An arginine projects from a helix near the C-terminal end of the target, with a glutamate beside it and leucines in the preceding turns, so that charge and nonpolar surface lie close together. The target is a TetR/AcrR family transcriptional regulator from Microbacterium, and the binder is a 92-residue minibinder.

Target sequence: MPHSLSRPTPVTRLRRLPVQERSNERVEGLLRAAASVVDRVGSIELTPALVAEEAHTSVGTVYRYFPDAKAVIVALGERNFQLLRRLIAIALAQPHTDGQSVFHALVRSLLTAYRTIPSFRAIRTAGWLLVDIPARAAPADLTILDDVVAALERQDTVPLTPHARAALGRAFVVVDALVLAAFQRDAAGDPETLHLAVRLGMREAAAAFAQAEGSEGADAAPLAAD

Starting binder: MSKAIRKANAKVALEAVKVIKKALKEEGFREGDIEYFQKAGMYILGSTDFDISDPEEKEYKKEALRIILKGMGADESKIEDILDRAMELLKQ

All structures and outcomes here are computed, so predictions rather than experiments settle each comparison. Every trial mutates the parent, meaning the best binder so far. The starting binder is the first parent, and it cannot be placed reliably on the target.

## Trial 1: Loops and helix 2

R6E + Y43K + D49E gives a poorer predicted binder. The mutations reverse one loop charge, lengthen another loop's acidic side chain and replace an aromatic ring in helix 2 with lysine. Neither parent nor variant has a trustworthy position on the target, so contacts cannot explain the difference.

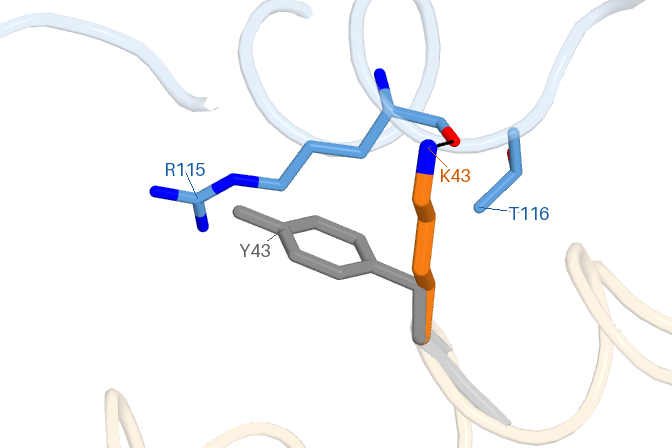
Y43K in an overlay near target R115 and T116, with the old side chain gray, the new one orange and target residues blue. Only one of the repeated predictions is pictured each time, with dashes for its possible hydrogen bonds; a bond that most other predictions lack is treated as absent in the text.

## Trial 2: Side-chain size in helix 3

Y60A + I68F + G71L comes out behind in the prediction. Helix 3 loses a ring at position 60 and gains bulk at 68 and 71. The binder still has no dependable placement, leaving the cause unknown.

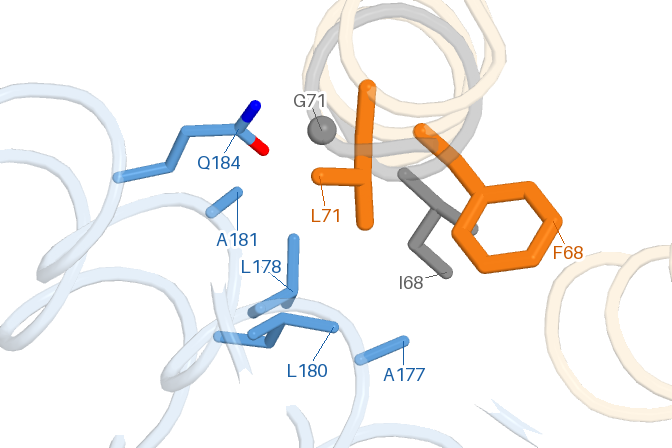
G71L and I68F with target A177, L178, L180, A181 and Q184.

## Trial 3: Two aspartates

D33L + D49E is expected to enhance affinity. A defined binding mode now appears. The binder's L33, in helix 2, rests against target W128 and L129, which plausibly suit leucine better than a charged aspartate. Its loop residue E49 lies against target A207 and A208, despite the nearby negative charge of target E204. Neither mutation can take sole credit, and both enter the new parent.

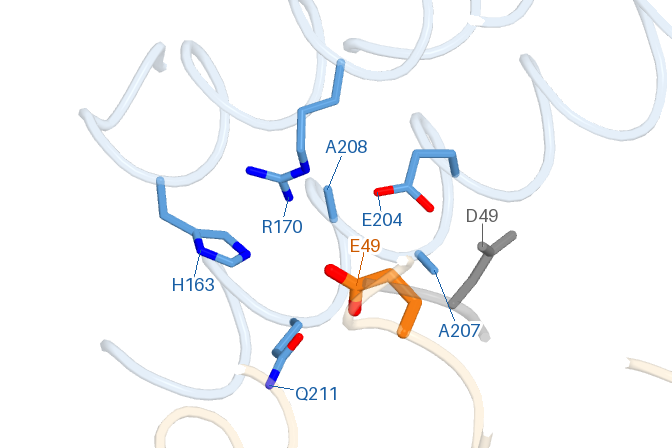
D49E in an overlay with target R170, E204, A207 and A208.

## Trial 4: The N-terminal loop

A4K is expected to reduce affinity. The binder's A4 has no consistent contact with the target, yet with lysine there the binding mode becomes uncertain. The contacts offer no reason for this.

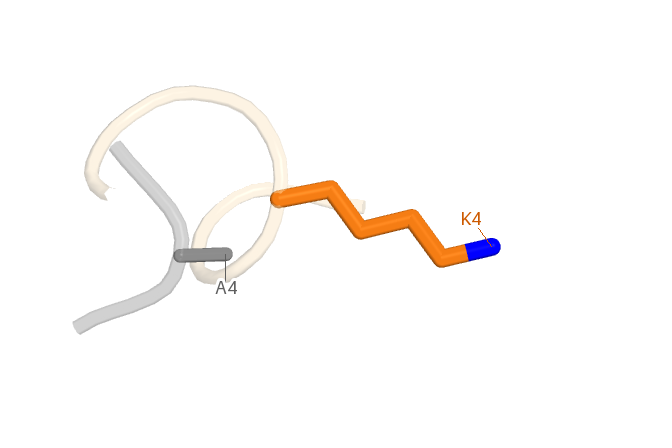
A4K in an overlay, with no target residue close enough to draw.

## Trial 5: Added negative charge

Y43D + G73D yields a far poorer predicted binder. In the parent, Y43 of helix 2 leans on target R170 and V173, while loop residue G73 makes no lasting contact. The variant cannot be placed with confidence. Aspartate lacks the broad face that tyrosine offers to a valine and an arginine's carbon chain, a plausible cost, although losing the flexible glycine could matter too.

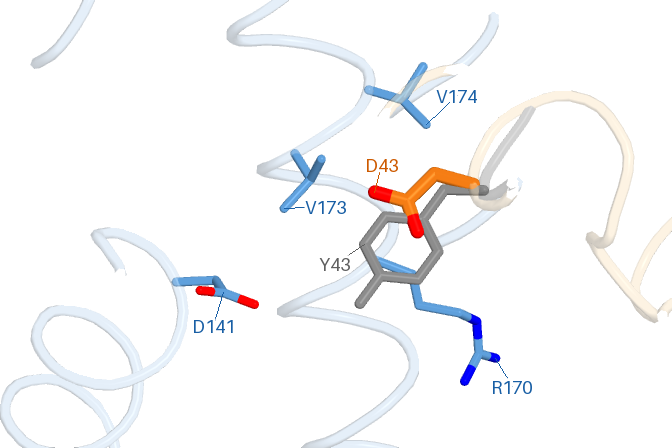
Y43D in an overlay with target D141, R170, V173 and V174.

## Trial 6: Bulk and a charge reversal

Y36W + E57K + A64L falls far behind in the prediction. The parent's Y36, in helix 2, nestles against target W128, A177 and L180. In helix 3, E57 forms a salt bridge with target R203, and A64 meets target L178. The variant has no reliable binding mode. Lysine may repel the arginine, and either larger side chain may crowd its neighbors, but the trial cannot separate these effects.

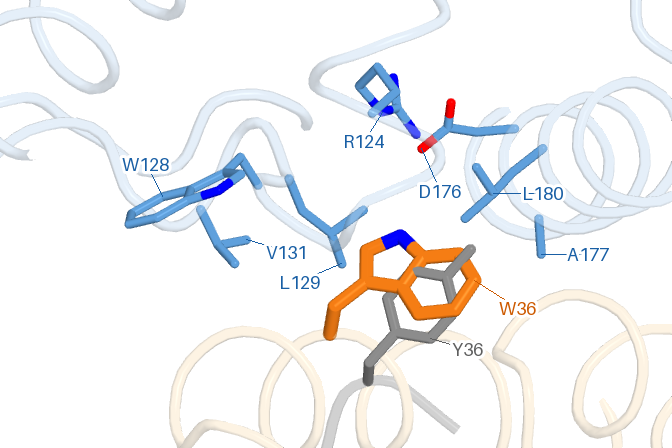
Y36W with target W128, L129, D176, A177 and L180.

## Trial 7: Position 64

A64E is expected to make a weaker binder. Glutamate replaces the methyl group that touches target L178, and the placement becomes doubtful. Burying a charge beside leucine is probably costly. Since A64L was also part of a setback, small size may matter as well as nonpolar character.

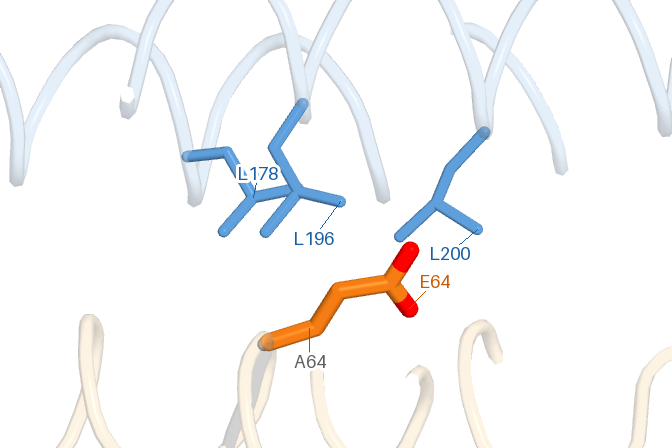
A64E in an overlay with target L178, L196 and L200.

## Trial 8: Positions 30, 33 and 49

R30S + L33M + E49D is inferior by the score. In the parent, loop residue R30 only brushes target L129, L130 and V131, L33 sits against target W128 and L129, and E49 reaches target A207 and A208. None of these contacts can be trusted in the variant. Shortening the side chains at 30 and 49 may remove useful surface, but methionine could also be responsible.

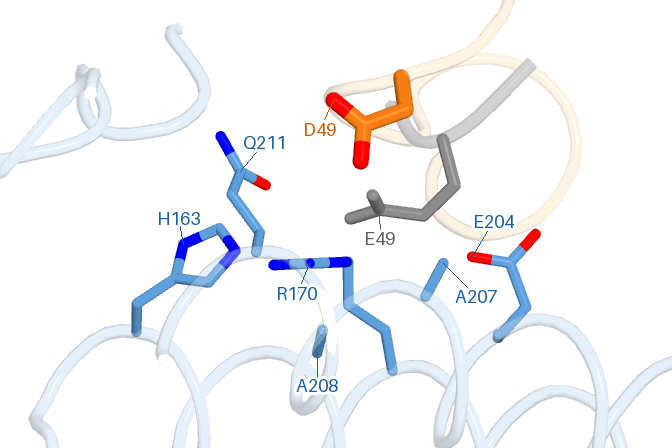
E49D with target R170, E204, A207 and A208.

## Trial 9: A loop phenylalanine

F50D is a poorer predicted binder. The parent's F50 lies against target R203. Aspartate might seem a natural partner for arginine, but no salt bridge is established, and the binding mode itself becomes unclear. The ring may be helping to support the binder's loop.

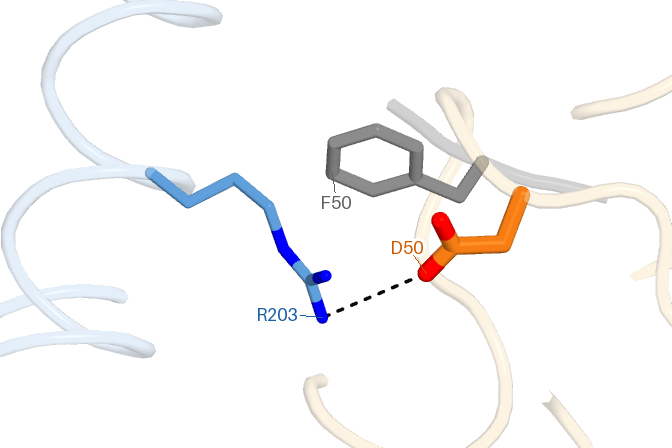
F50D with target R203.

## Trial 10: Position 61

K61Y is expected to enhance affinity greatly. The lysine in helix 3 has no stable partner on the target, whereas tyrosine settles against target L200. The binder also shifts: its E49 gains side-chain contact and a backbone hydrogen bond with target R203, while F50 leaves that arginine.

The gain belongs to this single mutation, probably because the ring covers nonpolar surface and removes a positive charge near target R203. Y61 is carried forward.

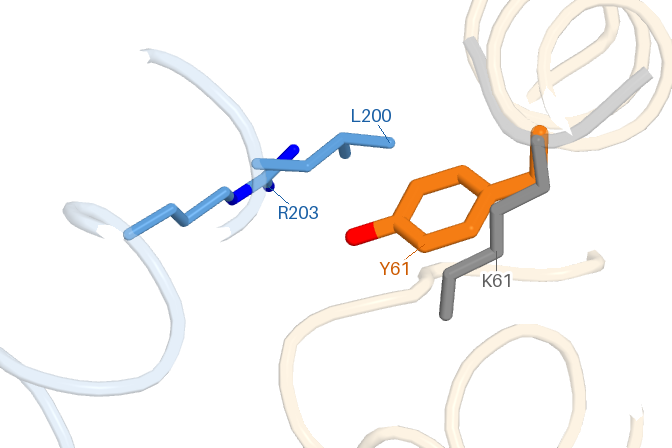
K61Y with target L200 and R203.

## Trial 11: Smaller nonpolar side chains

L33A + Y61L is expected to be a much weaker binder. The parent's L33 touches target W128 and its Y61 touches target L200, but the variant cannot be docked reliably. Both replacements offer less surface. Leucine may not reproduce the ring's fit, though its effect cannot be separated from that of alanine.

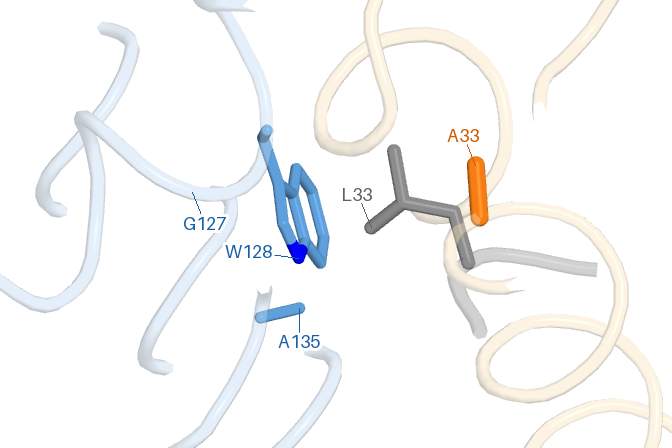
L33A in an overlay with target G127, W128 and A135.

## Trial 12: Along helix 3

Y60L + Y61K + E63K comes out ahead in the prediction. The binder's Y60 lay against target L196 and R199 and hydrogen-bonded to the arginine. L60 gives up that bond, keeps both neighbors and reaches target L200, which K61 no longer contacts. The binder's E63 only grazed target L196, whereas K63 lies alongside target E192 and forms a salt bridge with it.

As the binder shifts, R30 gains a hydrogen bond to the backbone of target L129, and E49 loses its backbone bond to target R203. The new leucine and salt bridge may together outweigh the loss of Y61. All three mutations pass into the parent.

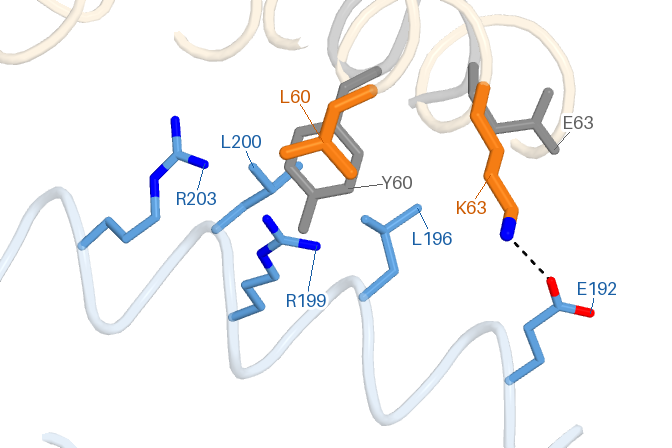
Y60L and E63K with target E192, L196, R199 and L200.

## Trial 13: Position 44

I44F is expected to reduce affinity sharply. Phenylalanine in helix 2 keeps isoleucine's contact with target V174 and adds target L178, while the binder's K63 gains target L196. However, the binder's K39 leaves target V173, and G71 loses its backbone hydrogen bond to target Q184. The larger ring seems to disturb the fit elsewhere, so extra local contact need not mean a better interface.

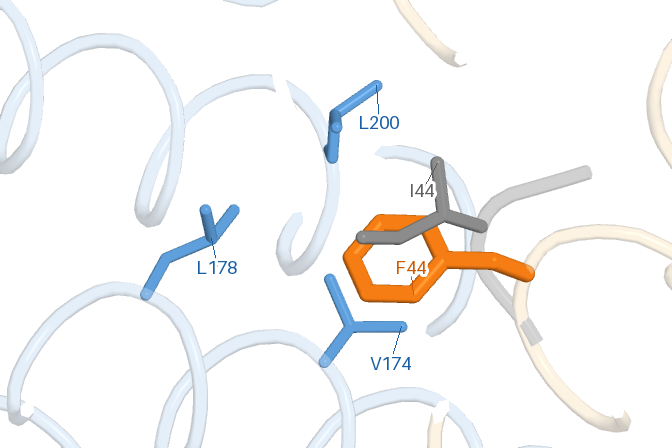
I44F with target V174, L178 and L200.

## Trial 14: Helices 2 and 3

L33K + K61Y + I67L gives a better predicted binder. Y61 regains target L200 and also hydrogen-bonds to target R203. L67 touches target T193, as isoleucine did. K33 gives up leucine's contact with target W128 and only skims target G127 and L129. Elsewhere, the binder's Y36 gains target L180 and K63 gains target L196, while R30 loses its bond to the backbone of target L129.

Trial 10 makes tyrosine the likeliest contributor, but it is not isolated here. A nonpolar residue at 33 appears dispensable in this setting. This variant becomes the parent.

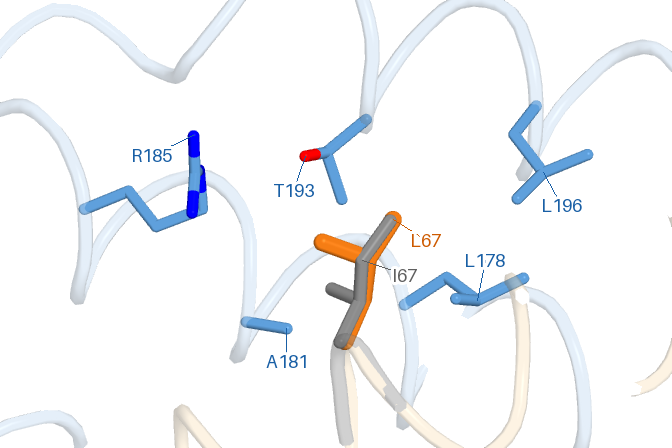
I67L with target L178, A181, T193 and L196.

## Trial 15: A loop serine

S47D is markedly inferior by the score. The binder's S47 hydrogen-bonds to target E204, whereas aspartate hardly reaches that residue. Serine can donate a hydrogen bond to a carboxylate. Aspartate normally cannot, and it brings a like charge, which probably explains the large penalty.

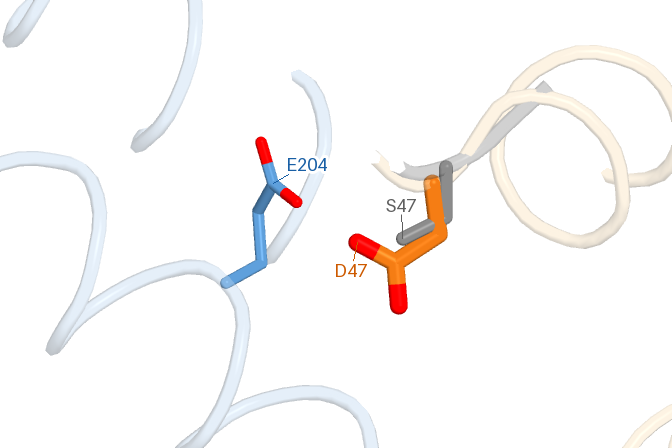
S47D with target E204.

## Trial 16: Branched side chains

T48V + I68L is expected to be a weaker binder. Loop residue T48 has no regular target contact, and valine makes only glancing contact with target L223. In helix 3, I68 touches target A177 and L178, but leucine retains only A177. The binder's A64 also loses target L178. Isoleucine's branching may fit this patch better, although the loop mutation could share the blame.

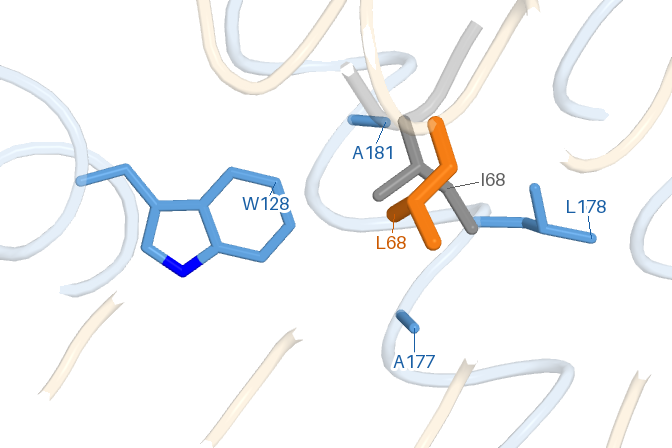
I68L with target W128, A177, L178 and A181.

## Trial 17: Three surface positions

M1S + E27Q + S53D leaves predicted affinity about unchanged. These positions, at the N-terminus, in helix 1 and in a loop, make no persistent target contact before or after mutation, which fits the neutral result. The parent is kept.

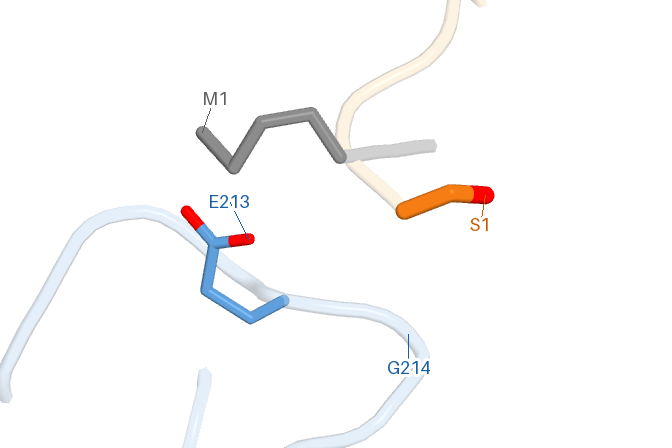
M1S with target E213 and G214.

## Trial 18: Lysines and rings

K39F + Y61K comes out behind in the prediction. The parent's K39, in helix 2, forms a salt bridge with target D141 and rests on target V173. Phenylalanine loses the bridge and scarcely meets the valine. K61 gives up tyrosine's contact with target L200 and its hydrogen bond to target R203. The binder's F50 returns to that arginine, apparently without compensating, and either mutation could account for the decline.

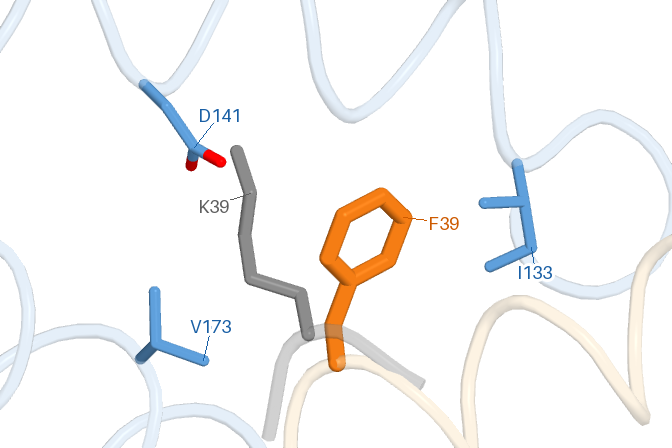
K39F with target I133, D141 and V173.

## What the predictions favor

The best design overall comes from trial 14 and differs from the start by D33K + D49E + Y60L + K61Y + E63K + I67L. It is a far better predicted binder, with a confidently modelled interface.

Final binder: MSKAIRKANAKVALEAVKVIKKALKEEGFREGKIEYFQKAGMYILGSTEFDISDPEEKELYKKALRLILKGMGADESKIEDILDRAMELLKQ

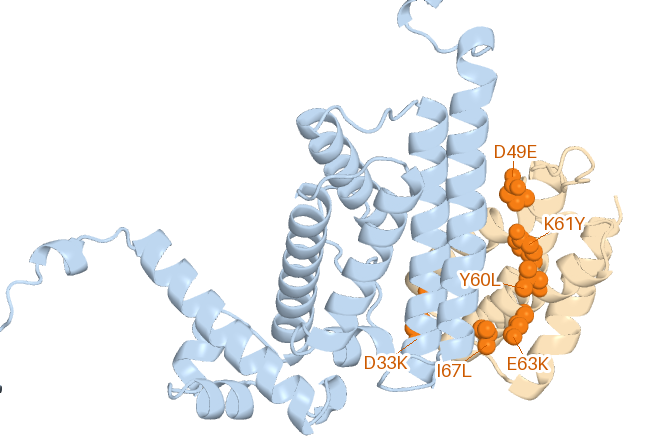
The final complex, with the target pale blue, the binder pale orange and side chains that differ from the start as orange spheres.

The predictions favor closely fitted nonpolar side chains on the target's helices. In binder helix 2, Y36 covers target L129, A177 and L180 and hydrogen-bonds to target D176, Y43 meets target R170 and V173, and I44 meets target V174. In helix 3, A64 and I68 share target L178, L67 touches target T193, and L60 spans target L196, R199 and L200. The best-supported gain is tyrosine at 61, which offers a ring to target L200 and a hydroxyl to target R203.

Around this core, the modelled interface matches polar partners. The binder's R30, K39 and K63 pair with target D132, D141 and E192, respectively, and its E57 pairs with target R203. Binder S47 hydrogen-bonds to target E204, and the backbone of G71 to target Q184.

The predictions most clearly disfavor phenylalanine at binder position 44, aspartate at 47 or 50, glutamate at 64 and, for unexplained reasons, lysine at 4. Combined mutations also suggest caution about removing the ring at 43, changing the branching at 68, or giving up the charges at 39 and 57.